The target is lipoyl(octanoyl) transferase from Tetraselmis sp. GSL018.

Target sequence: MSRRLEIVNKTCKLLKYREGLALQELFAEQVKISQSASCHLLLLQHNPVYTLGKRGRQEDFREAQQDVLRQGIDVEAVPRGGEVTFHGPGQLVAYPIVNLRELRVGARAWIERLEQCVVDTAAVFGVTAKGQVPGRTGVWVEERKLAALGVKISHGISSHGLALNVSTDLSFFSKIVPCGLPDKEVTSLEKETGEVIDMQNVVKVFCDVFAAEFGYGNVLKANDRTDKLA

Starting minibinder sequence: HDDDDDDDDDEEERYESFLQKVRRLLQLILELIRNGGDEDIIERAIELLESAVERYLNGDDDDDNFDDDDDDEIYLDSDGIFRRRRRRR

Predicted complex (target, then binder):
């Protein structure tokens, strides 16, 4: 069976975090049944939300949680690795749902190549970034975190993925103190360049880079129509 | 149904596994509806349910039993270490 990359681009609107989870579950079931190296690459932006991964703790944002609740910002416990993080408008979230056993890519190589996809994408926009930093998962501009990565691998199927700050309001990150992690600054493509950067241009570049990195020649854009408004 | 399978415990386990799969897929469909999912996406979820039913009726559901095995889950943490499922206590 020929392997296919299906690009599911939902970045024209904001999605609740739980909608993103449900979509990932749907695509994971499709991948499990197909038993192929075909990938669903879900791309989206979330409504503002703080998420607590498997190592996240309520105390990691004690002050921010009270401020968050008064502002009506969601807080979700979530089934990914890592600690607390933030998602919101201007952040490209990419959830590549694929059977890594069928793709013949080991878990560490998967993460490192995803980091490379972000590095290569950032380079197109004039930002020199690094992945594959020992002990510090993510993509970094010097000591500033440009993108976070966190995955769950179940029966060889990867879910969750990465969050790349394009034009994200970075002040939301100051309200979290991850347990056991040193304070690191965050950044974005917009902050590093001083330029307004169109999310759809970043999406196009990332999808092209991802397809090339993993050898997907059969690319389908399933939800490229922007006239589906609810 | 054409095969001579005399183990009633296996059939009961197969049926219970199928019911849990159906319950999970129905919950997925409901969550997609509640969260404003597109008609196309909801239709895909319904097709998954239909396929699960068809596989059960045809006896092709051997692989469906691995969905709930938490021991097969690994997670990447911010320190770059893969860990198995963290138990909450």
């Amino acid at each position: 069976m020929s392997r296919r990359l299906e690009i599911v681009n939902k970045t024209c609107k904001l999605l609740k975090y739980r909608e993103g989870l449900a979509l990932q579950e749907l695509f994971a079931e499709q991948v499990k049944i197909s038993q192929s190296a075909s990938c669903h690459l879900l791309l989206l932006q979330h409504n503002p939300v703080y998420t607590l991964g498997k190592r996240g703790r309520q105390e990691d944002f004690r002050e921010a949680q009270q401020d968050v609740l008064r502002q009506g910002i969601d807080v979700e416990a979530v089934p990914r690795g890592g600690e607390v993080t933030f998602h919101g408008p201007g952040q490209l979230v990419a959830y590549p749902i694929v059977n890594l056993r069928e793709l013949r890519v080991g878990a560490r190589a998967w993460i490192e190549r995803l980091e490379q996809c972000v590095v290569d994408t950032a380079a197109v926009f004039g930002v020199t970034a690094k992945g594959q930093v020992p002990g510090r998962t993510g993509v970094w501009v010097e000591e500033r975190k440009l993108a976070a990565l966190g995955v769950k691998i179940s029966h060889g199927i990867s879910s969750h993925g990465l969050a790349l700050n394009v034009s994200t309001d970075l002040s939301f990150f100051s309200k979290i103190v991850p347990c056991g992690l040193p304070d690191k600054e965050v950044t974005s493509l917009e902050k590093e360049t001083g330029e307004v950067i169109d999310m759809q241009n970043v999406v196009k570049v990332f999808c092209d880079v991802f397809a090339a990195e993993f050898g997907y020649g059969n690319v389908l854009k399933a939800n490229d129509r922007t006239d589906k408004l609810a | 149904h054409d095969d001579d399978d005399d183990d009633d415990d296996d059939e009961e386990e197969r049926y219970e596994s199928f019911l849990q799969k159906v319950r999970r897929l129905l919950q997925l469909i409901l969550e997609l509806i509640r969260n404003g999912g597109d008609e196309d996406i909801i239709e895909r979820a319904i097709e998954l349910l239909e396929s699960a039913v068809e596989r059960y009726l045809n006896g092709d559901d051997d692989d469906d039993n691995f969905d709930d095995d938490d021991d097969d889950e690994i997670y990447l943490d911010s320190d770059g270490i893969f860990r198995r499922r963290r138990r909450r206590r």

Every structure here is a prediction, and all statements about binding are inferred from those models, not measured.

## Mutant 1: Ala45→Met

Problem: The starting binder is our template, the best design so far. What does Ala45→Met do in its second helix?

Solution: The mutant is predicted to bind more weakly. Ala45 only grazes target Leu26, and with methionine the binder cannot be placed reliably. The longer side chain probably lacks room between the helices. The template stays.

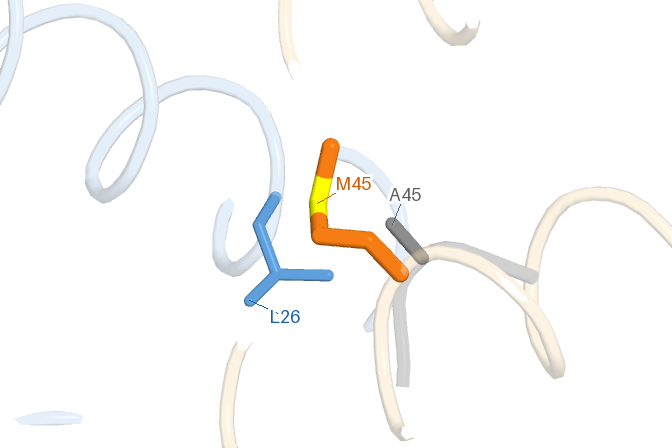
Ala45→Met beside target Leu26, with the old side chain gray, the new one orange and target residues blue. Here and below, any dashes link polar atoms that lie close in one sampled model; the description keeps to bonds found in a majority of the models.

## Mutant 2: Ser51→Ile

Problem: How does Ser51→Ile, farther along the second helix, affect binding?

Solution: Predicted affinity increases. Serine has no consistent partner on the target, whereas isoleucine brushes target Ile33. A nonpolar side chain plausibly suits this hydrophobic neighbor, though so light a contact may not be the whole explanation. This mutant becomes the template.

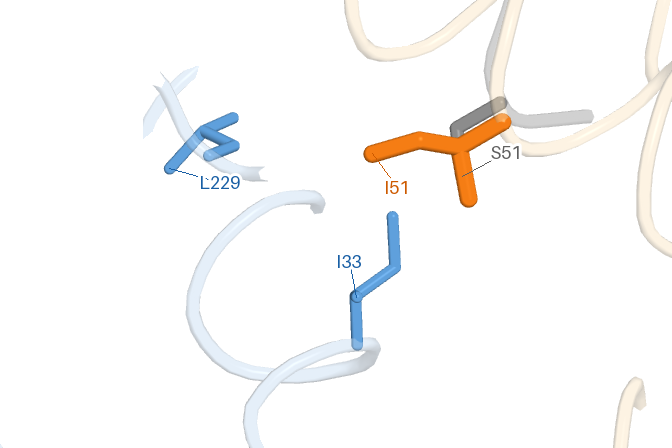
Ser51→Ile with target Ile33 and Leu229.

## Mutant 3: Arg44→Thr

Problem: What follows from Arg44→Thr in the same helix?

Solution: The modelled interface deteriorates. Arginine forms a salt bridge with target Glu6 and rests against target Leu26. Threonine lies against target Leu26 and Gln30 but is short and uncharged, so the bridge disappears, a likely cause of the decline. Binder Glu73 also loses its packing against target Lys152. The mutation is dropped.

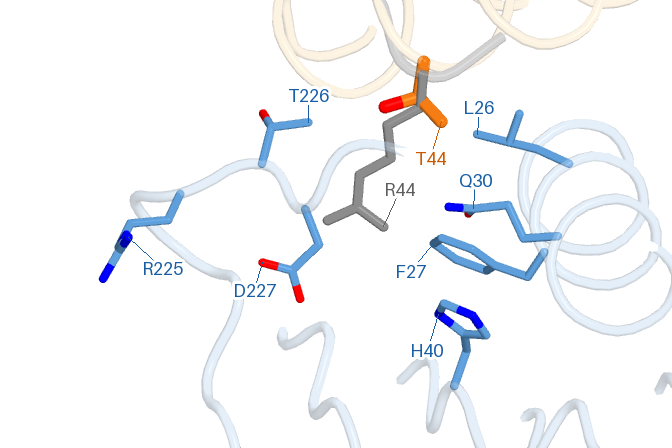
Arg44→Thr among target residues including Leu26, Phe27 and Gln30.

## Mutant 4: Ala45→Phe

Problem: How does the binder respond to an aromatic ring, Ala45→Phe?

Solution: Predicted affinity decreases sharply. Alanine's light touch on target Leu26 gives way to a complex with no dependable arrangement. Methionine and phenylalanine are both hydrophobic and both much larger than alanine, which points to crowding, with the rigid ring harder to accommodate. Ala45 stays.

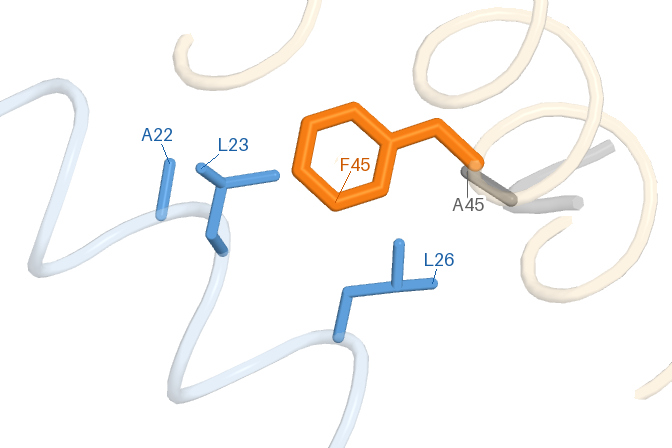
Ala45→Phe with target Ala22, Leu23 and Leu26.

## Mutant 5: Arg55→Glu

Problem: Arg55→Glu reverses a charge on the binder's second helix. What is the effect?

Solution: The mutation is predicted to diminish binding. Arginine just reaches target Ile33, while glutamate makes no lasting contact. Losing that touch may matter, as may adding negative charge to an already acidic binder, but the contacts offer little explanation. The template keeps arginine.

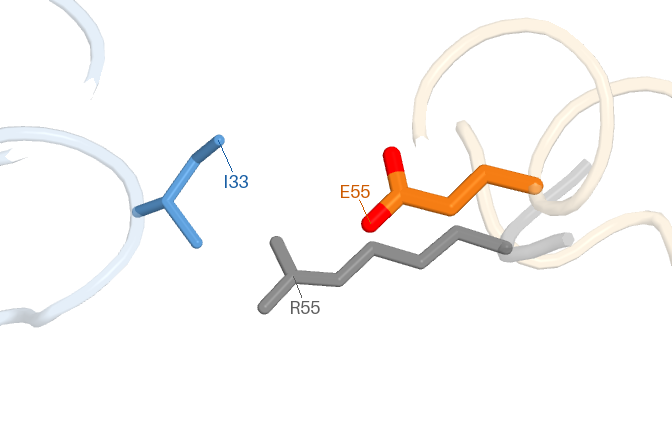
Binder Arg55→Glu near target Ile33.

## Mutant 6: Arg88→Leu

Problem: What does Arg88→Leu do in the binder's C-terminal tail?

Solution: Predicted affinity is about the same. Neither side chain engages the target consistently. Elsewhere, binder Glu31 meets target Ala22 and binder Asp72 gains a backbone hydrogen bond with target His155, without evident benefit. The mutation is not retained.

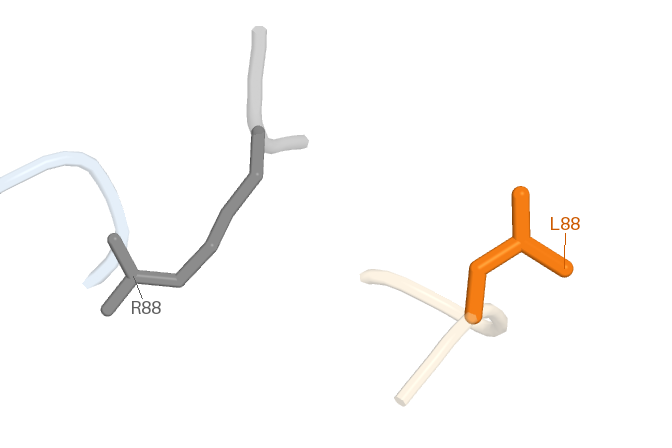
Arg88→Leu, with the old binder overlaid on the new pose and no target residue near enough to draw.

## Mutant 7: Glu73→Asn and Ser78→Tyr

Problem: What happens with Glu73→Asn in the binder's first strand and Ser78→Tyr in the turn after it?

Solution: The pair is predicted to bind more weakly. Asn73 hydrogen-bonds to target Ser154 but loses glutamate's salt bridge with target Lys152. Ser78 hydrogen-bonds to target Glu83 and the Thr137 backbone, whereas tyrosine merely leans on Thr137. The binder shifts, and its Asp77 and Gly80 lose backbone hydrogen bonds to target Thr137 and Arg108, respectively. Either mutation could be responsible, and neither is kept.

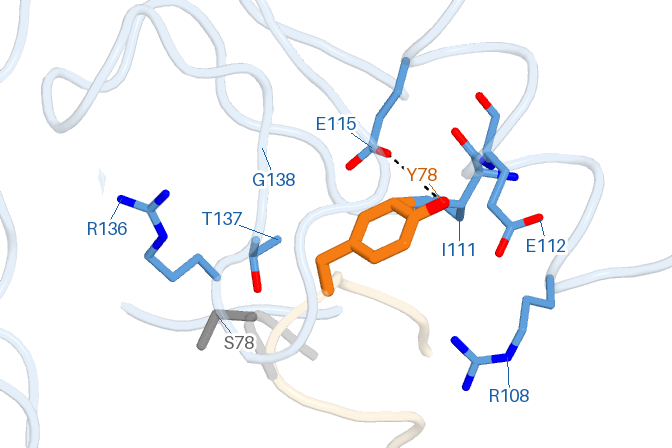
Ser78→Tyr with target residues including Arg108, Ile111 and Thr137.

## Mutant 8: Arg44→Gly and Ile51→Lys

Problem: How do Arg44→Gly and Ile51→Lys act together in the second helix?

Solution: The mutant is predicted to bind much more weakly, and its position on the target becomes uncertain. Glycine cannot reproduce arginine's bridge to target Glu6 or its contact with target Leu26, and tends to destabilize helices. Lysine replaces a nonpolar neighbor of target Ile33 with a charged one. Their effects cannot be separated, and both are discarded.

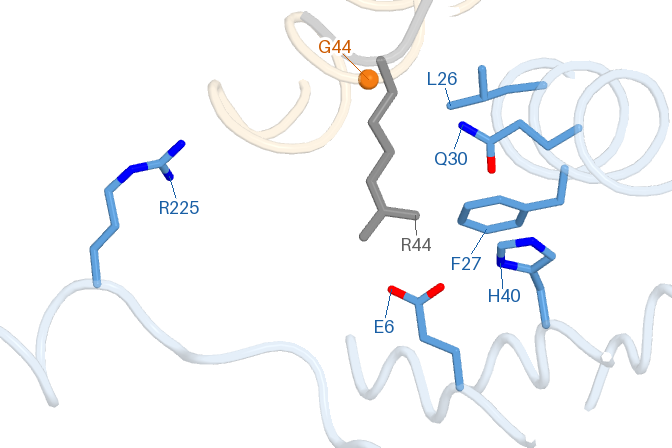
Arg44→Gly with target residues including Glu6, Leu26 and Gln30.

## Mutant 9: Ile41→Tyr

Problem: What does Ile41→Tyr do near the start of the second helix?

Solution: The modelled interface improves. Isoleucine sits against target Leu23, Leu26 and Phe27. Tyrosine keeps these partners and also reaches target Lys10. Its ring probably covers the hydrophobic patch more fully, with the hydroxyl suited to a polar rim. Although binder Leu48 loses contact with target Leu26, this mutant is the new template.

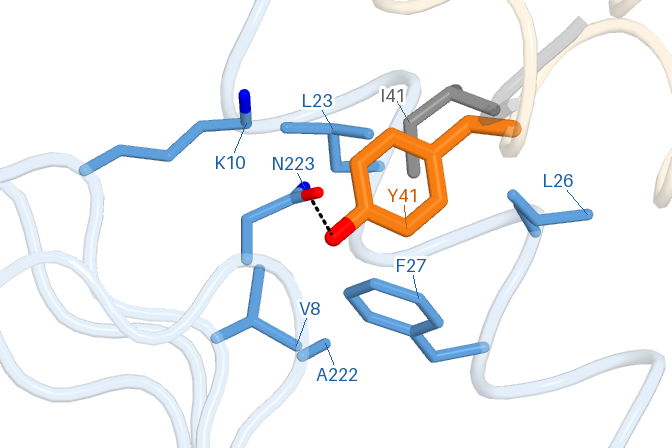
Ile41→Tyr with target residues including Lys10, Leu23, Leu26 and Phe27.

## Mutant 10: Gly37→Arg

Problem: What is the effect of Gly37→Arg in the loop joining the first two helices?

Solution: Predicted affinity decreases. Glycine skims target Glu19, but arginine makes no stable contact despite the opposite charge. The loop may need backbone angles that glycine adopts more easily. Binder Arg85 also moves away from the like-charged target Lys54, which does not explain the decline. Gly37 remains.

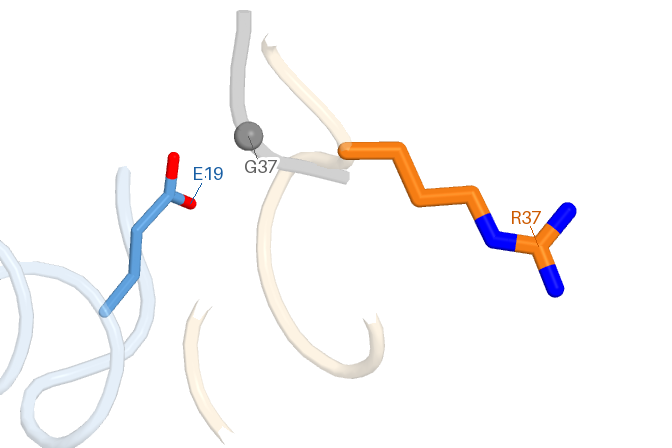
Gly37→Arg near target Glu19.

## Mutant 11: Asp67→Asn and Glu73→Asp

Problem: How does the binder fare with Asp67→Asn in a loop and Glu73→Asp in the first strand?

Solution: Predicted binding is essentially unchanged. Position 67 has no regular target partner before or after. Asp73 preserves the packing and salt bridge with target Lys152 and adds packing and a hydrogen bond with target Ser154. The shorter acid seems to fit, but the pair brings no net gain and is set aside.

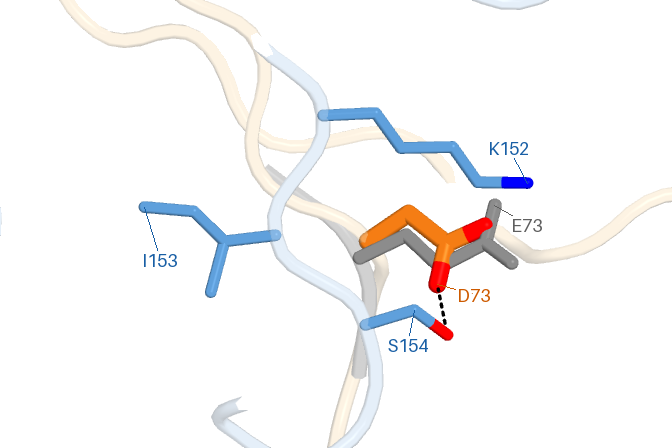
Glu73→Asp with target Lys152, Ile153 and Ser154.

## Mutant 12: Asp40→Gln

Problem: What does removing a charge from the second helix, Asp40→Gln, do?

Solution: The modelled interface holds steady. Aspartate has no persistent target contact, and glutamine only brushes target Ala222. This position appears too peripheral for the swap to matter, and the template is unchanged.

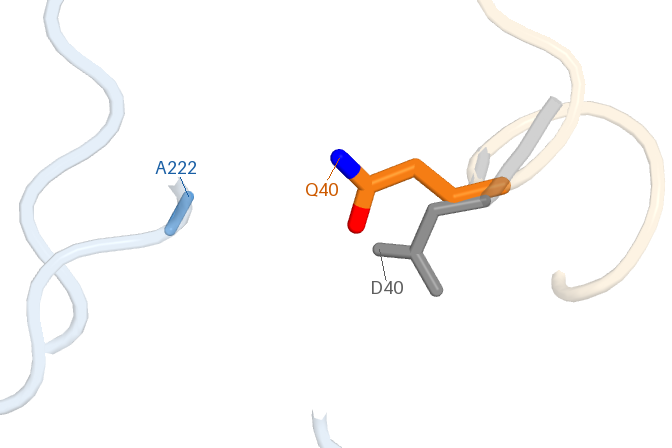
Asp40→Gln near target Ala222.

## Mutant 13: Ser78→Arg and Phe82→His

Problem: What comes of Ser78→Arg in the turn and Phe82→His in the second strand?

Solution: Together they are predicted to diminish binding. In this template, Ser78 hydrogen-bonds to target Glu83 and the backbones of Thr137 and Cys179; arginine keeps only Thr137 as a partner. Phe82 nestles against target Ala107, Arg108 and Ile111, while the more polar histidine leaves that patch and just touches target Arg55. Binder Asp79 gains a salt bridge with target Arg55, but binder Leu76 and Gly80 lose their hold on target Thr137. Both mutations plausibly contribute, and neither is adopted.

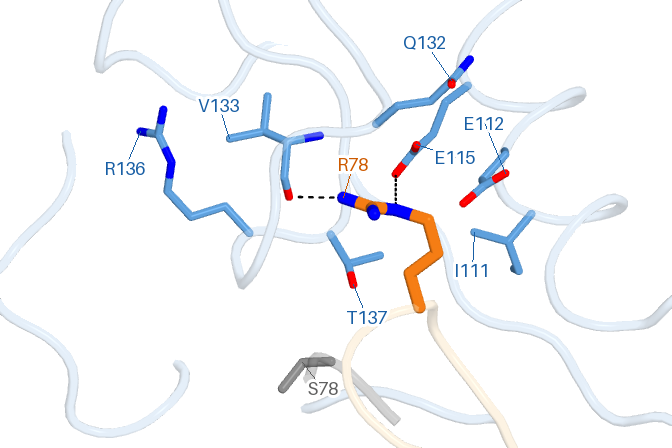
Ser78→Arg, with the old binder overlaid on the new pose, near target residues including Ile111, Glu115 and Thr137.

## Mutant 14: Asp67→Asn

Problem: What does the loop mutation Asp67→Asn do alone?

Solution: Predicted affinity stays about level. Neither residue settles against the target, so this charge seems dispensable. By implication, Glu73→Asp was also roughly neutral in mutant 11. The template keeps Asp67.

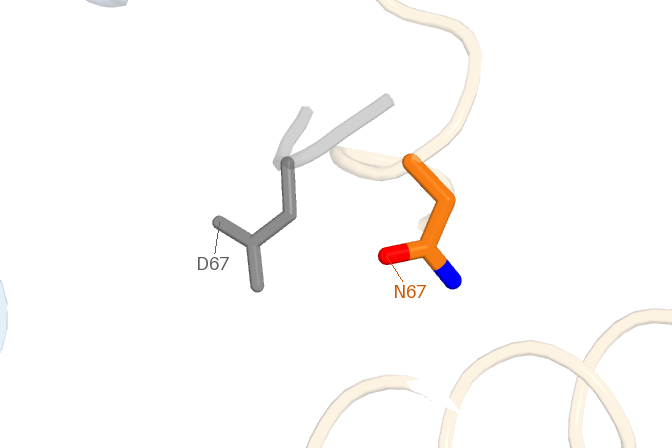
Asp67→Asn, with the old binder overlaid on the new pose and no target residue within drawing range.

## Mutant 15: Asp72→Leu

Problem: How does Asp72→Leu, at the start of the first strand, affect the complex?

Solution: The mutant is predicted to bind more weakly. Both residues lightly touch target Ile153, Ser154 and His155, so the local contacts do not explain it. Farther along, binder Leu76 trades target Thr137 for Ala107 and Val151, binder Gly80 loses its hydrogen bond to target Thr137, and binder Phe82 leaves target Ala107. The strands may be seated less well. Asp72 stays.

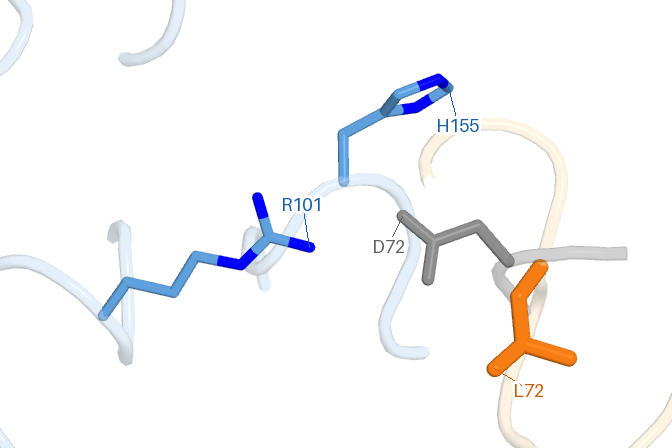
Asp72→Leu with target Arg101 and His155.

## Mutant 16: Leu48→Met and Ser78→Gly

Problem: What results from Leu48→Met in the second helix with Ser78→Gly in the turn?

Solution: The modelled interface deteriorates. Met48 keeps leucine's contacts with target Glu29 and Gln30 and adds target Ile33. Gly78 loses serine's hydrogen bonds and only grazes target Ile111, Glu115 and Thr137. Binder Leu76 and Gly80 again part from target Thr137, and binder Phe82 from target Arg108. The turn is the likelier cause, although Ser78 is never changed alone. Both mutations are dropped.

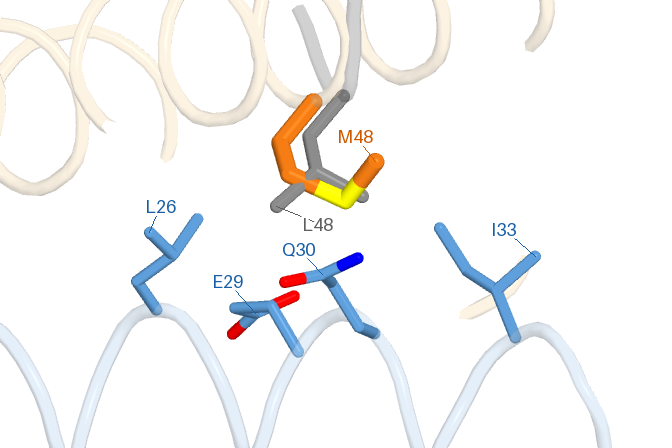
Leu48→Met with target Leu26, Glu29, Gln30 and Ile33.

## Mutant 17: Arg44→Tyr and Asp69→Tyr

Problem: What do Arg44→Tyr in the second helix and Asp69→Tyr in a loop do together?

Solution: Predicted affinity decreases steeply. Tyr44 lies against target Leu26 and Gln30 but loses arginine's salt bridge to Glu6 and hydrogen bond to Gln30. Binder Leu48 also loses target Gln30. Position 69 finds no firm partner either way, and new hydrogen bonds from the backbone of binder Asp67 and Asp68 to target His155 do not compensate. The result fits a need for arginine at 44, though Tyr69 may contribute. The template stands.

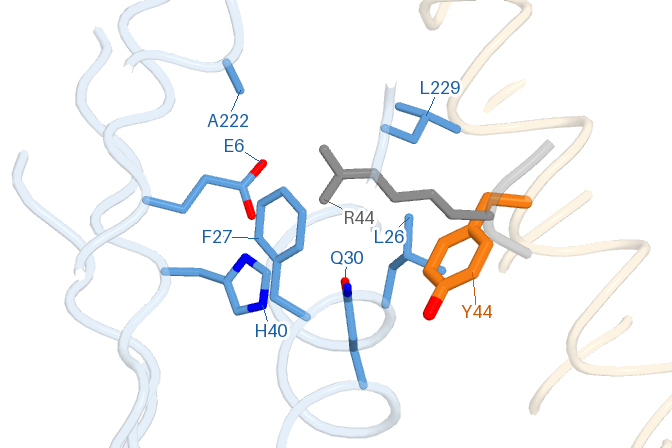
Arg44→Tyr with target residues including Glu6, Leu26 and Gln30.

## Mutant 18: Leu28→Ile and Glu73→Asp

Problem: How does Leu28→Ile in the first helix combine with Glu73→Asp in the first strand?

Solution: The combination is predicted to boost binding. Ile28 keeps leucine's contacts with target Glu25 and Leu26 but gives up Ala22. Asp73 again bridges to target Lys152 and adds a hydrogen bond to target Ser154. Binder Asp70 gains a salt bridge with target Arg101, while binder Arg24 and Asp77 settle against target Glu29 and Gly82, respectively. Asp73 looked neutral earlier, so Ile28 or the pairing may be responsible, but Ile28 is untested alone. Both mutations enter the template.

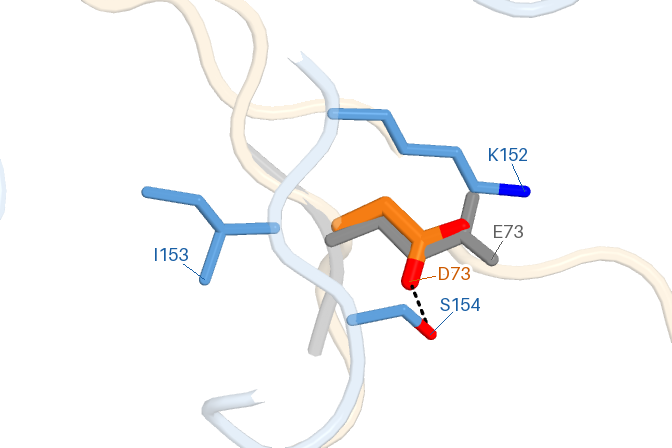
Glu73→Asp beside target Lys152, Ile153 and Ser154.

## What the target wants

The best design is mutant 18, carrying Leu28→Ile, Ile41→Tyr, Ser51→Ile and Glu73→Asp. It is predicted to bind much more tightly than the starting binder, with a confidently modelled interface.

Final sequence: HDDDDDDDDDEEERYESFLQKVRRLLQIILELIRNGGDEDYIERAIELLEIAVERYLNGDDDDDNFDDDDDDDIYLDSDGIFRRRRRRR

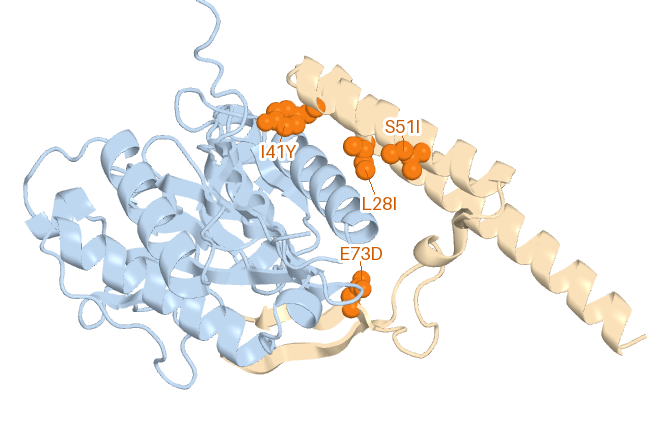
The final complex, with the target pale blue, the binder pale orange and side chains that differ from the start as orange spheres.

Along the target helix bearing Leu23, Leu26, Phe27 and Ile33, the predictions favor hydrophobic cover from binder Ile28, Leu32, Tyr41 and Leu48, with nonpolar Ile51 nearby. Size depends on position: an aromatic ring suits 41, while 45 favors small alanine. Around this patch, binder Arg44 pairs with target Glu6 and Gln30, binder Arg24 with target Glu29, and binder Asp38 with target Lys10.

At the second site, binder Ile74 and Leu76 form backbone hydrogen bonds with target Ile153 and Val151. The models favor an acid at binder position 73 facing target Lys152, and retain binder Asp77 against target Arg55. They also favor small, hydrogen-bonding Ser78 near target Glu83 and Thr137, and hydrophobic Phe82 against target Ala107, Arg108 and Ile111, though the evidence for positions 73, 78 and 82 comes from paired mutations.

The predictions argue against bulk at binder position 45, replacing Arg44, arginine at 37, glutamate at 55, leucine at 72, and changes that loosen the turn from target Thr137. The peripheral swaps at binder positions 40, 67 and 88 offer no predicted gain.